# Nanobody design against an HTH deoR-type domain-containing protein

The target is an HTH deoR-type domain-containing protein from Faecalibaculum.

Target sequence: MGHIPVPPFFRSAFLYTCFMNTDKKARQRQAAIRDLLQKQEVVTIREFCETLHASVATIRKDLTLLEERGCLRRVRGGAVSTEGTPRNTVYVSRLHLNEQEKTQIADQAVRLIQPHMKLILDAGTTCARLAQRILEEEIPCTVWTPNLTAIQILSRSPKITLMSAGGILDRDHNRFQGPVPGEFYADLYFLSPDGFCCGQATGTDQEESLRKRSFASQSDKVICLVEPSKEGRVAPFEIFCPAVTITEKGISSK

Starting nanobody, numbered sequentially: QVQLQESGGGLVQAGGSLRLSCAASGGILSDYLMGWFRQAPGKEREFVAASNWLVGMIYYADSVRGRFTISRDNAKNTVYLEMNSLKPEDTAVYYCAASRDQLAFNWRPDEYDFWGQGTQVTVSS

Predicted structure:
């Protein structure tokens, strides 16, 4: 359910928040915002206010909430539709979550890469942010990845030898399911687990958790990227205890 | 501010070995990204090896991997570069460098704040 379980001494604040989120008038207004964006690819805050008879403050709050849910993208002075992209997949739901922290993590992670290294770059939006940083820093390297978004990013660099996982695309997680070639051995393996607690990476899918263990066995060093939504979370399947962990607060090693 | 002094250079026959030392003063080595660079006559300064103590990672240029080893002695506040199987192409002035930013791009000379004077290594055929 909610963002974070509130300690017992804040229980009534949680119930108050639940009542605010079920406001029928707000839900109707938010649905109208989405309807306007179906008709007009770009709508200004002024247009929302005039059409919906609501204040600027109210419209901005609604746009922020809808953007967090992946229903639209805010732009200067308004919003644009995300119509035509896959909505409500696990990948899309994470795309805008903790964007600043993911950037901070990727900024640190890219500093561990040296020219001509061989990398395994796993699935997920944090690893996609790292791919962007690799592209921006123009680091020549070899990258094997199942990450569809990372493939798209890194294909733009003439300095990258890009090896794509093949096989079936898991559209929910935006990842290919093919194996790492047996002869490929990475200097660094970067991943973002579904949960990280007490030095342990955990996953929500057994097959993917076993794949991550396989990737680690073909790598010199495992670098675990942990953004705030994963910290303290224990998912059902144990993966491993990584040697290096990066959060928005810094790097630690075992 | 940390100050760096290299020693251990000299003339050696191809296939031979040398150990370079970089003694630090005015700072503790573990607070810095430490790197070795070299510059041959008429060429630009190039990366040789680096050690990031924060994450326990050691980096080598491809041209020296397997032949050179970077290490440290915390009691002596000194970083070493052990060079084995030396080739005439290894002839250069070798520099020790330190960066305050332990997450600096370790192969880029402009990321390093402090530099030693350099020590000459000459490998004869």
């Amino acid at each position: 359910m909610g963002h974070i379980p509130v300690p017992p001494f804040f229980r009534s604040a949680f119930l108050y928040t639940c009542f605010m989120n079920t406001d029928k008038k707000a839900r109707q207004r938010q649905a109208a915002i989405r309807d306007l964006l179906q008709k007009q690819e770009v709508v200004t805050i002024r247009e929302f206010c005039e059409t919906l008879h609501a204040s600027v403050a109210t419209i901005r709050k609604d746009l922020t909430l809808l953007e967090e849910r992946g229903c639209l993208r805010r732009v200067r002075g308004g919003a644009v539709s995300t119509e035509g992209t896959p909505r409500n997949t696990v990948y899309v739901s994470r795309l805008h979550l903790n964007e600043q922290e993911k950037t901070q993590i990727a900024d640190q992670a890219v500093r561990l890469i040296q020219p001509h290294m061989k990398l395994i770059l796993d699935a997920g939006t944090t690893c996609a942010r790292l791919a962007q940083r690799i592209l921006e820093e123009e680091i020549p390297c070899t990258v094997w990845t199942p990450n569809l978004t990372a493939i798209q990013i890194l294909s733009r660099s003439p300095k990258i030898t890009l090896m794509s996982a093949g096989g079936i695309l898991d559209r929910d997680h935006n990842r290919f399911q093919g194996p790492v070639p047996g002869e490929f051995y990475a200097d660094l393996y970067f991943l973002s687990p579904d949960g990280f607690c007490c030095g342990q990476a955990t996953g929500t899918d057994q097959e993917e958790s076993l794949r991550k263990r396989s990737f680690a066995s073909q790598s010199d060093k495992v670098i675990c990227l942990v953004e705030p939504s994963k910290e303290g979370r224990v998912a059902p399947f144990e993966i491993f205890c990584p040697a290096v962990t990066i959060t928005e607060k810094g790097i630690s090693s075992k | 501010q940390v100050q760096l002094q290299e020693s251990g250079g000299g003339l050696v026959q191809a296939g031979g070995s040398l150990r370079l030392s970089c003694a630090a003063s005015g700072g503790i080595l573990s607070d810095y990204l430490m790197g070795w660079f070299r510059q041959a006559p008429g060429k630009e300064r190039e990366f040789v090896a680096a050690s990031n103590w924060l994450v326990g990672m050691i980096y080598y240029a491809d041209s020296v991997r397997g032949r050179f080893t970077i290490s440290r002695d915390n009691a002596k506040n000194t970083v070493y570069l052990e060079m084995n199987s030396l080739k005439p192409e290894d002839t250069a002035v070798y520099y020790c460098a330190a960066s305050r930013d332990q997450l600096a791009f370790n192969w880029r000379p402009d990321e390093y704040d402090f530099w030693g004077q350099g020590t000459q290594v000459t490998v004869s055929s």

All structures and outcomes here are computed predictions, not laboratory measurements.

## CDR2 beside target Lys221

The first variant makes the change Gly56→Asn, where the binder's glycine only grazes target Lys221. This is predicted to boost binding, and the variant becomes the template for further changes. Asn56 hydrogen-bonds through its backbone to Lys221, as binder Leu54 now does to target Ser253, suggesting a better-seated loop.

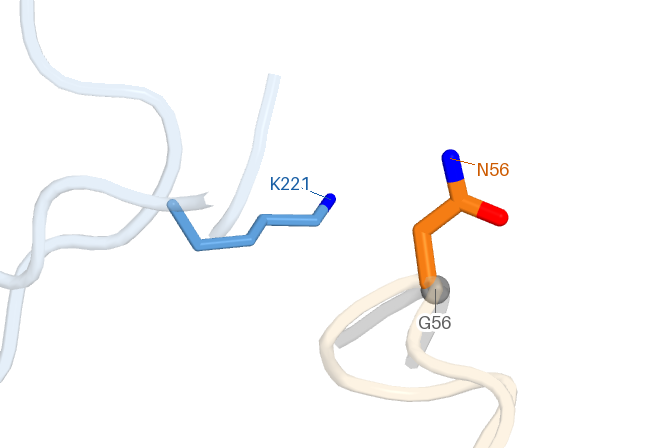
Gly56→Asn beside target Lys221, with the old side chain gray, the new one orange and target residues blue. These views use one predicted model apiece and draw its polar contacts as dashes; a bond that most other predictions lack is treated as absent in the text.

## The patch around target Arg111 and Gln114

Asp101→Ser, Leu103→Thr and Phe105→Pro come together in CDR3. On the target, Asp101 forms a salt bridge with Arg111, Leu103 lies against Gln108, Arg111 and Ile251, and Phe105 covers Val110, Arg111 and Glu137. Predicted binding is far weaker. The variant cannot be placed reliably, perhaps because it sheds both a charge pair and much nonpolar surface.

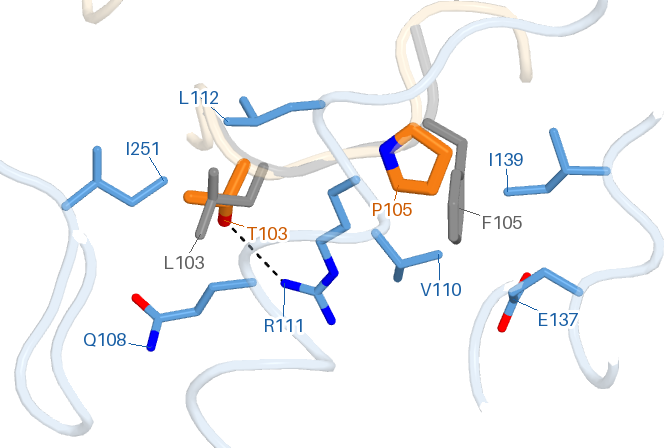
Leu103→Thr and Phe105→Pro near target Gln108, Val110, Arg111, Glu137 and Ile251.

Tyr59→Thr in CDR2 is paired with Asn106→Ile in CDR3. The tyrosine hydrogen-bonds to the backbone of target Leu112 and rests on target Gln114 and Met117; the asparagine hydrogen-bonds to Gln114. The predicted effect is strongly negative. Both replacements touch Gln114 without hydrogen bonding, and binder Phe47 and Met57 also lose contacts. Threonine is probably too short, while isoleucine lacks a polar group.

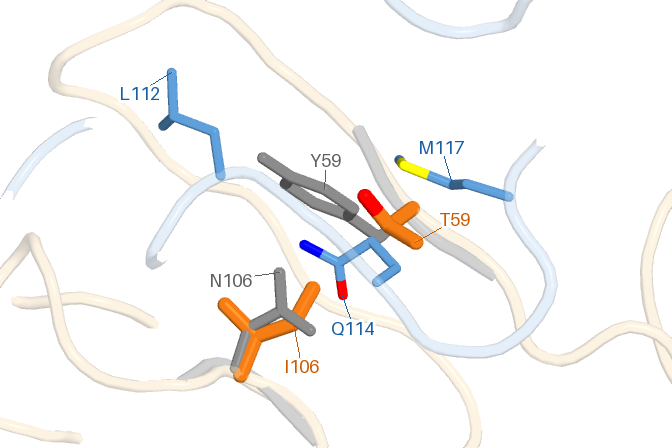
Tyr59→Thr and Asn106→Ile with target Leu112, Gln114 and Met117.

Gln102→Arg and Trp107→Tyr alter CDR3, where the glutamine has no lasting contact and the tryptophan spans target Ile113, Gln114, Pro115 and Ile139. Predicted binding is stronger, so both changes enter the template. Arg102 makes no lasting contact either, and Tyr107 keeps only Gln114 and Pro115. The contacts do not explain the gain.

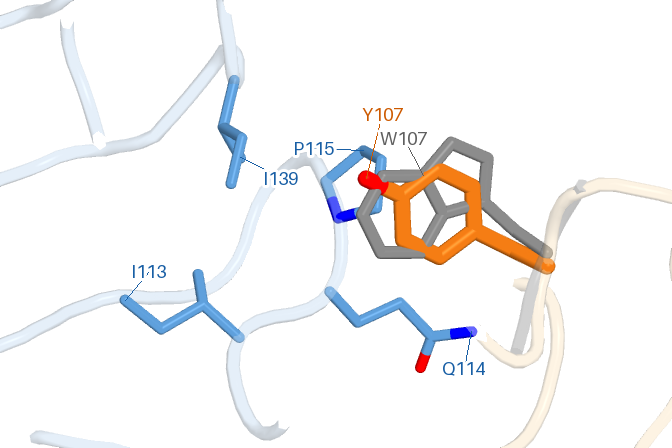
Trp107→Tyr beside target Ile113, Gln114, Pro115 and Ile139.

Tyr59→Gln and Phe105→Tyr replace the rings that cover target Leu112, Gln114 and Met117, and target Val110, Arg111 and Glu137, respectively. The pair is predicted to diminish binding greatly. Tyr105 keeps its partners and adds a hydrogen bond to Glu137, but Gln59 retains only Gln114. Losing the ring and hydrogen bond at 59 is the likelier cause, though neither change is tested alone.

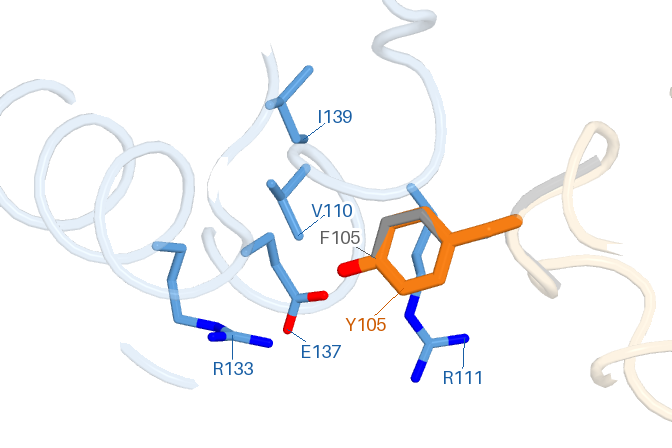
Phe105→Tyr among target Val110, Arg111, Arg133, Glu137 and Ile139.

## CDR3 from target Glu137 to Ile251

Phe105→Ile and Arg108→Ile affect two binder residues that meet target Glu137, one by packing and one through a salt bridge. Binding is predicted to be much weaker. Neither isoleucine keeps a stable contact, probably because a short, branched side chain supplies neither the ring's flat face nor arginine's reach and charge.

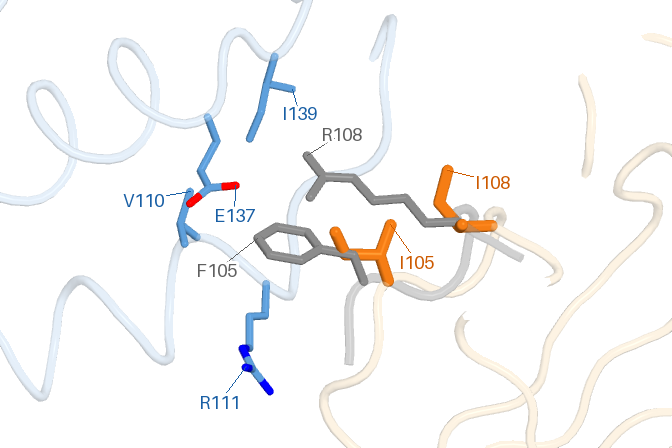
Phe105→Ile and Arg108→Ile near target Val110, Arg111, Glu137 and Ile139.

Leu103→Tyr accompanies Arg108→Met. The leucine fits against target Gln108, Arg111 and Ile251, its backbone hydrogen-bonding to Arg111, while the binder's arginine pairs with target Glu137. Here the predicted effect is heavily negative. Tyr103 holds only Ile251, Met108 has no steady partner, and binder Asn56 loses a hydrogen bond to target Ser253. Poor ring fit and the missing charge may both contribute.

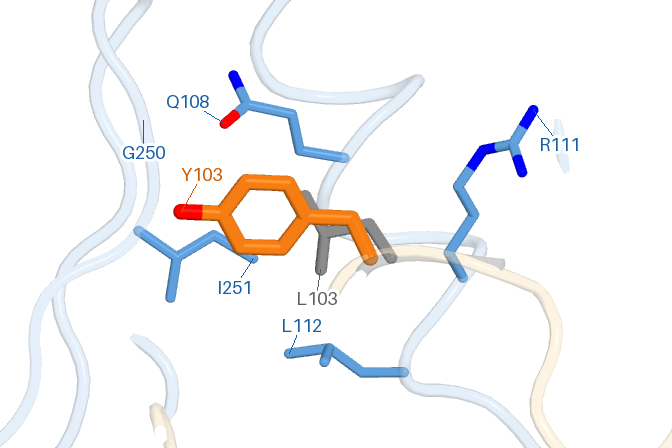
Leu103→Tyr beside target Gln108, Arg111, Leu112 and Ile251.

The next variant combines Ala104→Val, at a residue that brushes target Arg111, with Arg108→Tyr, at the partner of target Glu137. Predicted binding is weaker. Valine still only brushes Arg111, tyrosine finds no stable contact, and binder Asp101 loses its salt bridge too. The lost charge pairs plausibly account for the decline.

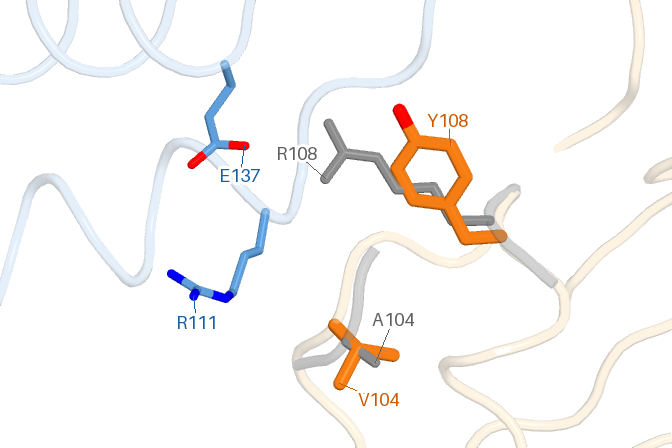
Arg108→Tyr and Ala104→Val with target Arg111 and Glu137.

Leu54→Ala and Leu103→Phe replace a CDR2 leucine that skims target Ile251 and Ser253 and the CDR3 leucine nestled against target Gln108, Arg111 and Ile251. Together they are predicted to diminish binding. Ala54 makes a backbone hydrogen bond to Ser253. Phe103 keeps the backbone bond to Arg111 but, like tyrosine, packs against Ile251 alone, suggesting that leucine's shape suits this site better.

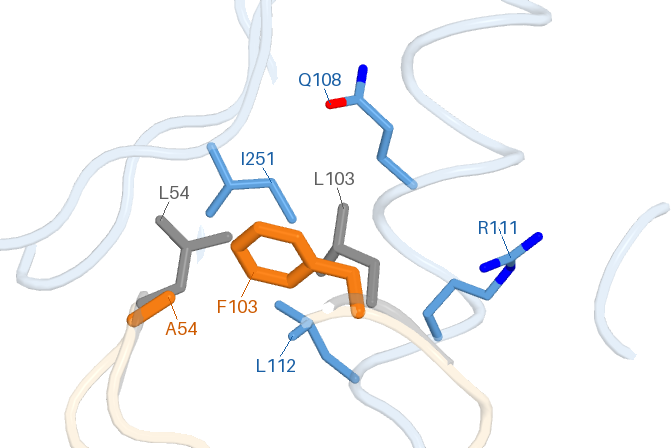
Leu103→Phe and Leu54→Ala near target Gln108, Arg111, Leu112 and Ile251.

## Around target Gln114 and the loop margins

Asn106→Ser shortens a binder side chain that hydrogen-bonds to target Gln114. The predicted effect is negative. Serine makes no lasting contact, and although binder Asp62 now touches target His116, binder Asn56 loses target Ser253 and Leu103 stops packing against target Arg111. The cost may lie in this wider shift as much as in the missing bond.

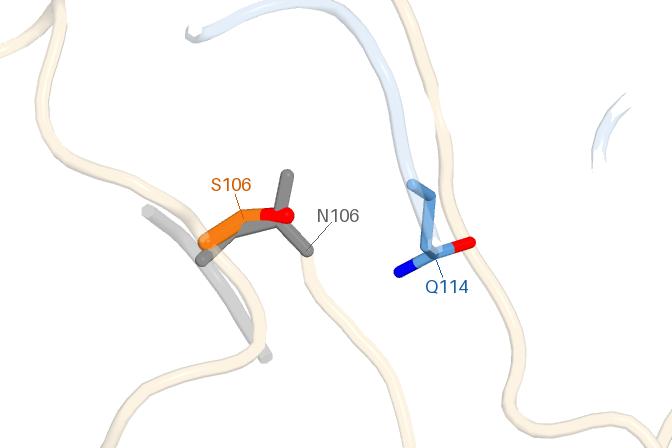
Asn106→Ser beside target Gln114.

Trp53→Glu in CDR2 joins Pro109→Leu and Glu111→Gly in CDR3, all at binder residues without stable target contacts. The combination is predicted to boost binding and becomes the template. The new residues have no steady partners either, but framework Tyr60 gains a backbone hydrogen bond to target Gln114. An indirect effect on loop shape is possible, with no single change identifiable as the cause.

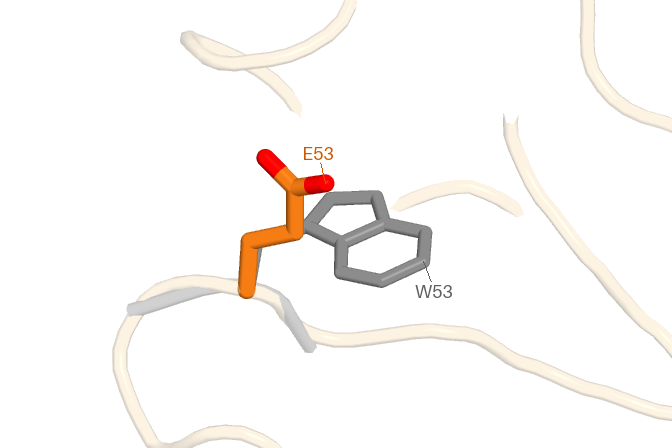
Trp53→Glu, with no target residue close enough to be drawn.

Phe105→Trp and Tyr107→Phe exchange the rings lying on target Val110, Arg111 and Glu137 and on target Gln114 and Pro115. Predicted binding comes out weaker. Both keep their partners, and Trp105 also reaches target Ile139, but binder Asp101 and Arg108 lose their salt bridges. The bulkier tryptophan may push CDR3 out of position.

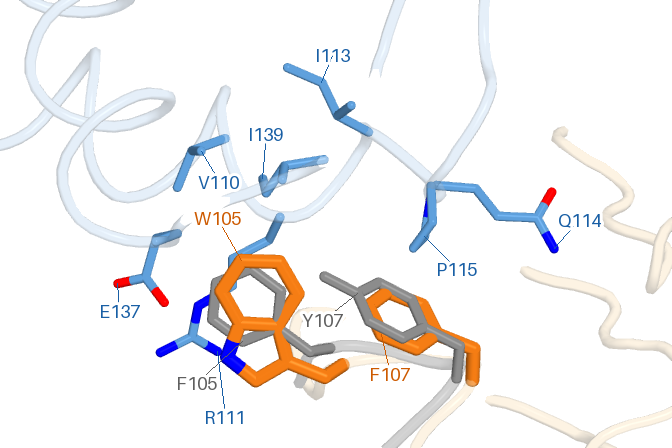
Phe105→Trp and Tyr107→Phe along target Val110, Arg111, Gln114, Pro115, Glu137 and Ile139.

Leu29→Ile, at a CDR1 position with no lasting contact, comes with Asn106→Ala; in this template the asparagine merely grazes target Arg111. The predicted effect is positive, and both changes are carried forward. Neither new residue holds a contact, so the gain is unexplained. Asn106 had already lost its bond to target Gln114, which may make it easier to replace than before.

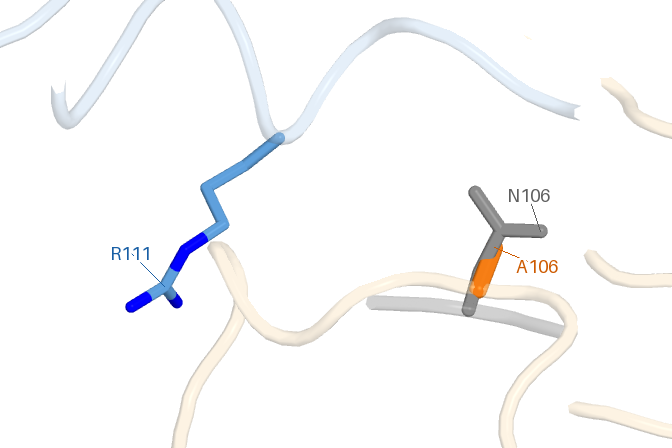
Asn106→Ala near target Arg111.

## The nonpolar patch at target Leu112 and its neighbours

Val55→Phe enlarges a CDR2 residue tucked against target Leu112, Val244 and Ile251. This is predicted to diminish binding sharply. The ring gains target Arg111 but loses Val244, while binder Asp101 loses its salt bridge and Met57 and Leu103 each give up some packing. Phenylalanine appears too large for the space.

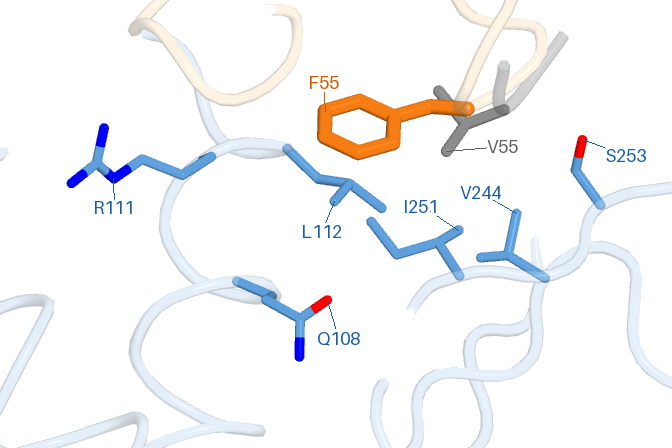
Val55→Phe among target Arg111, Leu112, Val244 and Ile251.

Val55→Thr puts a hydroxyl at that same nonpolar patch, while Phe105→Leu removes the ring from target Val110, Arg111 and Glu137. Predicted binding is far weaker. Thr55 keeps only target Ile251, Leu105 keeps only Arg111, and binder Arg108 loses its salt bridge. Threonine is nearly valine's size, so its polarity may be the problem, although the lost ring could matter as much.

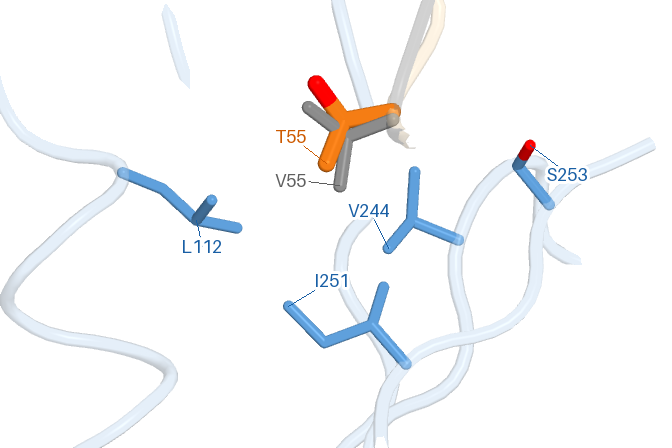
Val55→Thr beside target Leu112, Val244, Ile251 and Ser253.

Glu53→Ile replaces a residue in slight contact with target Ser253, and Tyr107→Trp restores the original ring over target Gln114 and Pro115. Predicted binding is essentially unchanged, and the template stays. Ile53 has no stable partner. Trp107 adds target Ile139 and a hydrogen bond to the backbone of target Ile113, but binder Leu103 loses packing against target Arg111, possibly offsetting these gains.

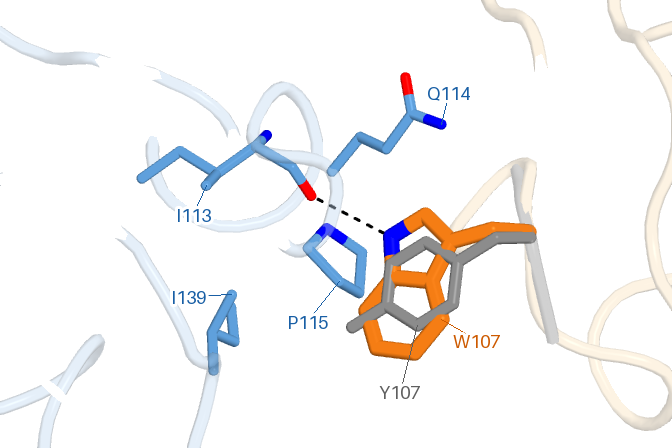
Tyr107→Trp with target Ile113, Gln114, Pro115 and Ile139.

Asn56→Asp, Tyr59→His and Phe105→Met are made together. On the target, Asn56 hydrogen-bonds to Lys221 and the Lys254 backbone, Tyr59 engages Leu112, Gln114 and Met117, and Phe105 covers Val110, Arg111 and Glu137. The predicted effect is severely negative. Met105 keeps those partners, but Asp56 only brushes Lys221, and His59 hydrogen-bonds and packs with Gln114 alone. The CDR2 losses seem the likelier cause: aspartate cannot donate asparagine's hydrogen bond, and histidine lacks tyrosine's reach.

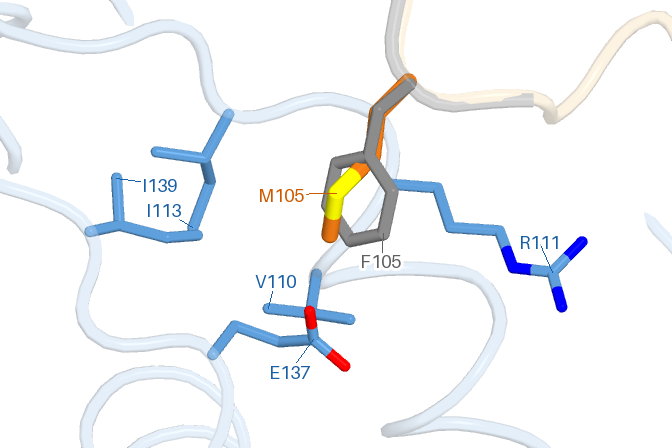
Phe105→Met among target Val110, Arg111, Ile113, Glu137 and Ile139.

## What the predictions favor

The best design carries Leu29→Ile, Trp53→Glu, Gly56→Asn, Gln102→Arg, Asn106→Ala, Trp107→Tyr, Pro109→Leu and Glu111→Gly. Its predicted binding is far stronger than the starting nanobody's, and its interface is modelled with confidence.

Final sequence: QVQLQESGGGLVQAGGSLRLSCAASGGIISDYLMGWFRQAPGKEREFVAASNELVNMIYYADSVRGRFTISRDNAKNTVYLEMNSLKPEDTAVYYCAASRDRLAFAYRLDGYDFWGQGTQVTVSS

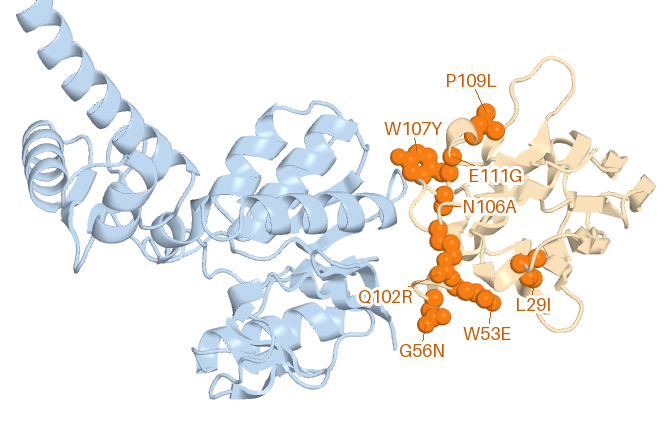
The final complex, with the target pale blue, the binder pale orange and side chains that differ from the start as orange spheres.

In CDR2, the predictions favor a compact, nonpolar Val55 against target Leu112, Val244 and Ile251, with Met57 alongside. They prefer a neutral, hydrogen-bonding Asn56 near target Lys221 and Lys254, and Tyr59, whose ring covers target Gln114 and Met117 while it bonds to the Leu112 backbone.

In CDR3, they favor acidic Asp101 opposite target Arg111 and basic Arg108 opposite target Glu137, with aliphatic Leu103 and aromatic Phe105 packing between them. Position 107 accepts tyrosine or tryptophan over target Gln114 and Pro115.

The modelled results argue against rings at binder positions 55 and 103, shorter side chains at 59, neutral residues at 108 and replacing Phe105, though most of this evidence comes from combined changes. Added contacts are no guarantee of stronger predicted binding, especially when they cost a salt bridge. The favored changes lie mostly at the margins and leave this core intact.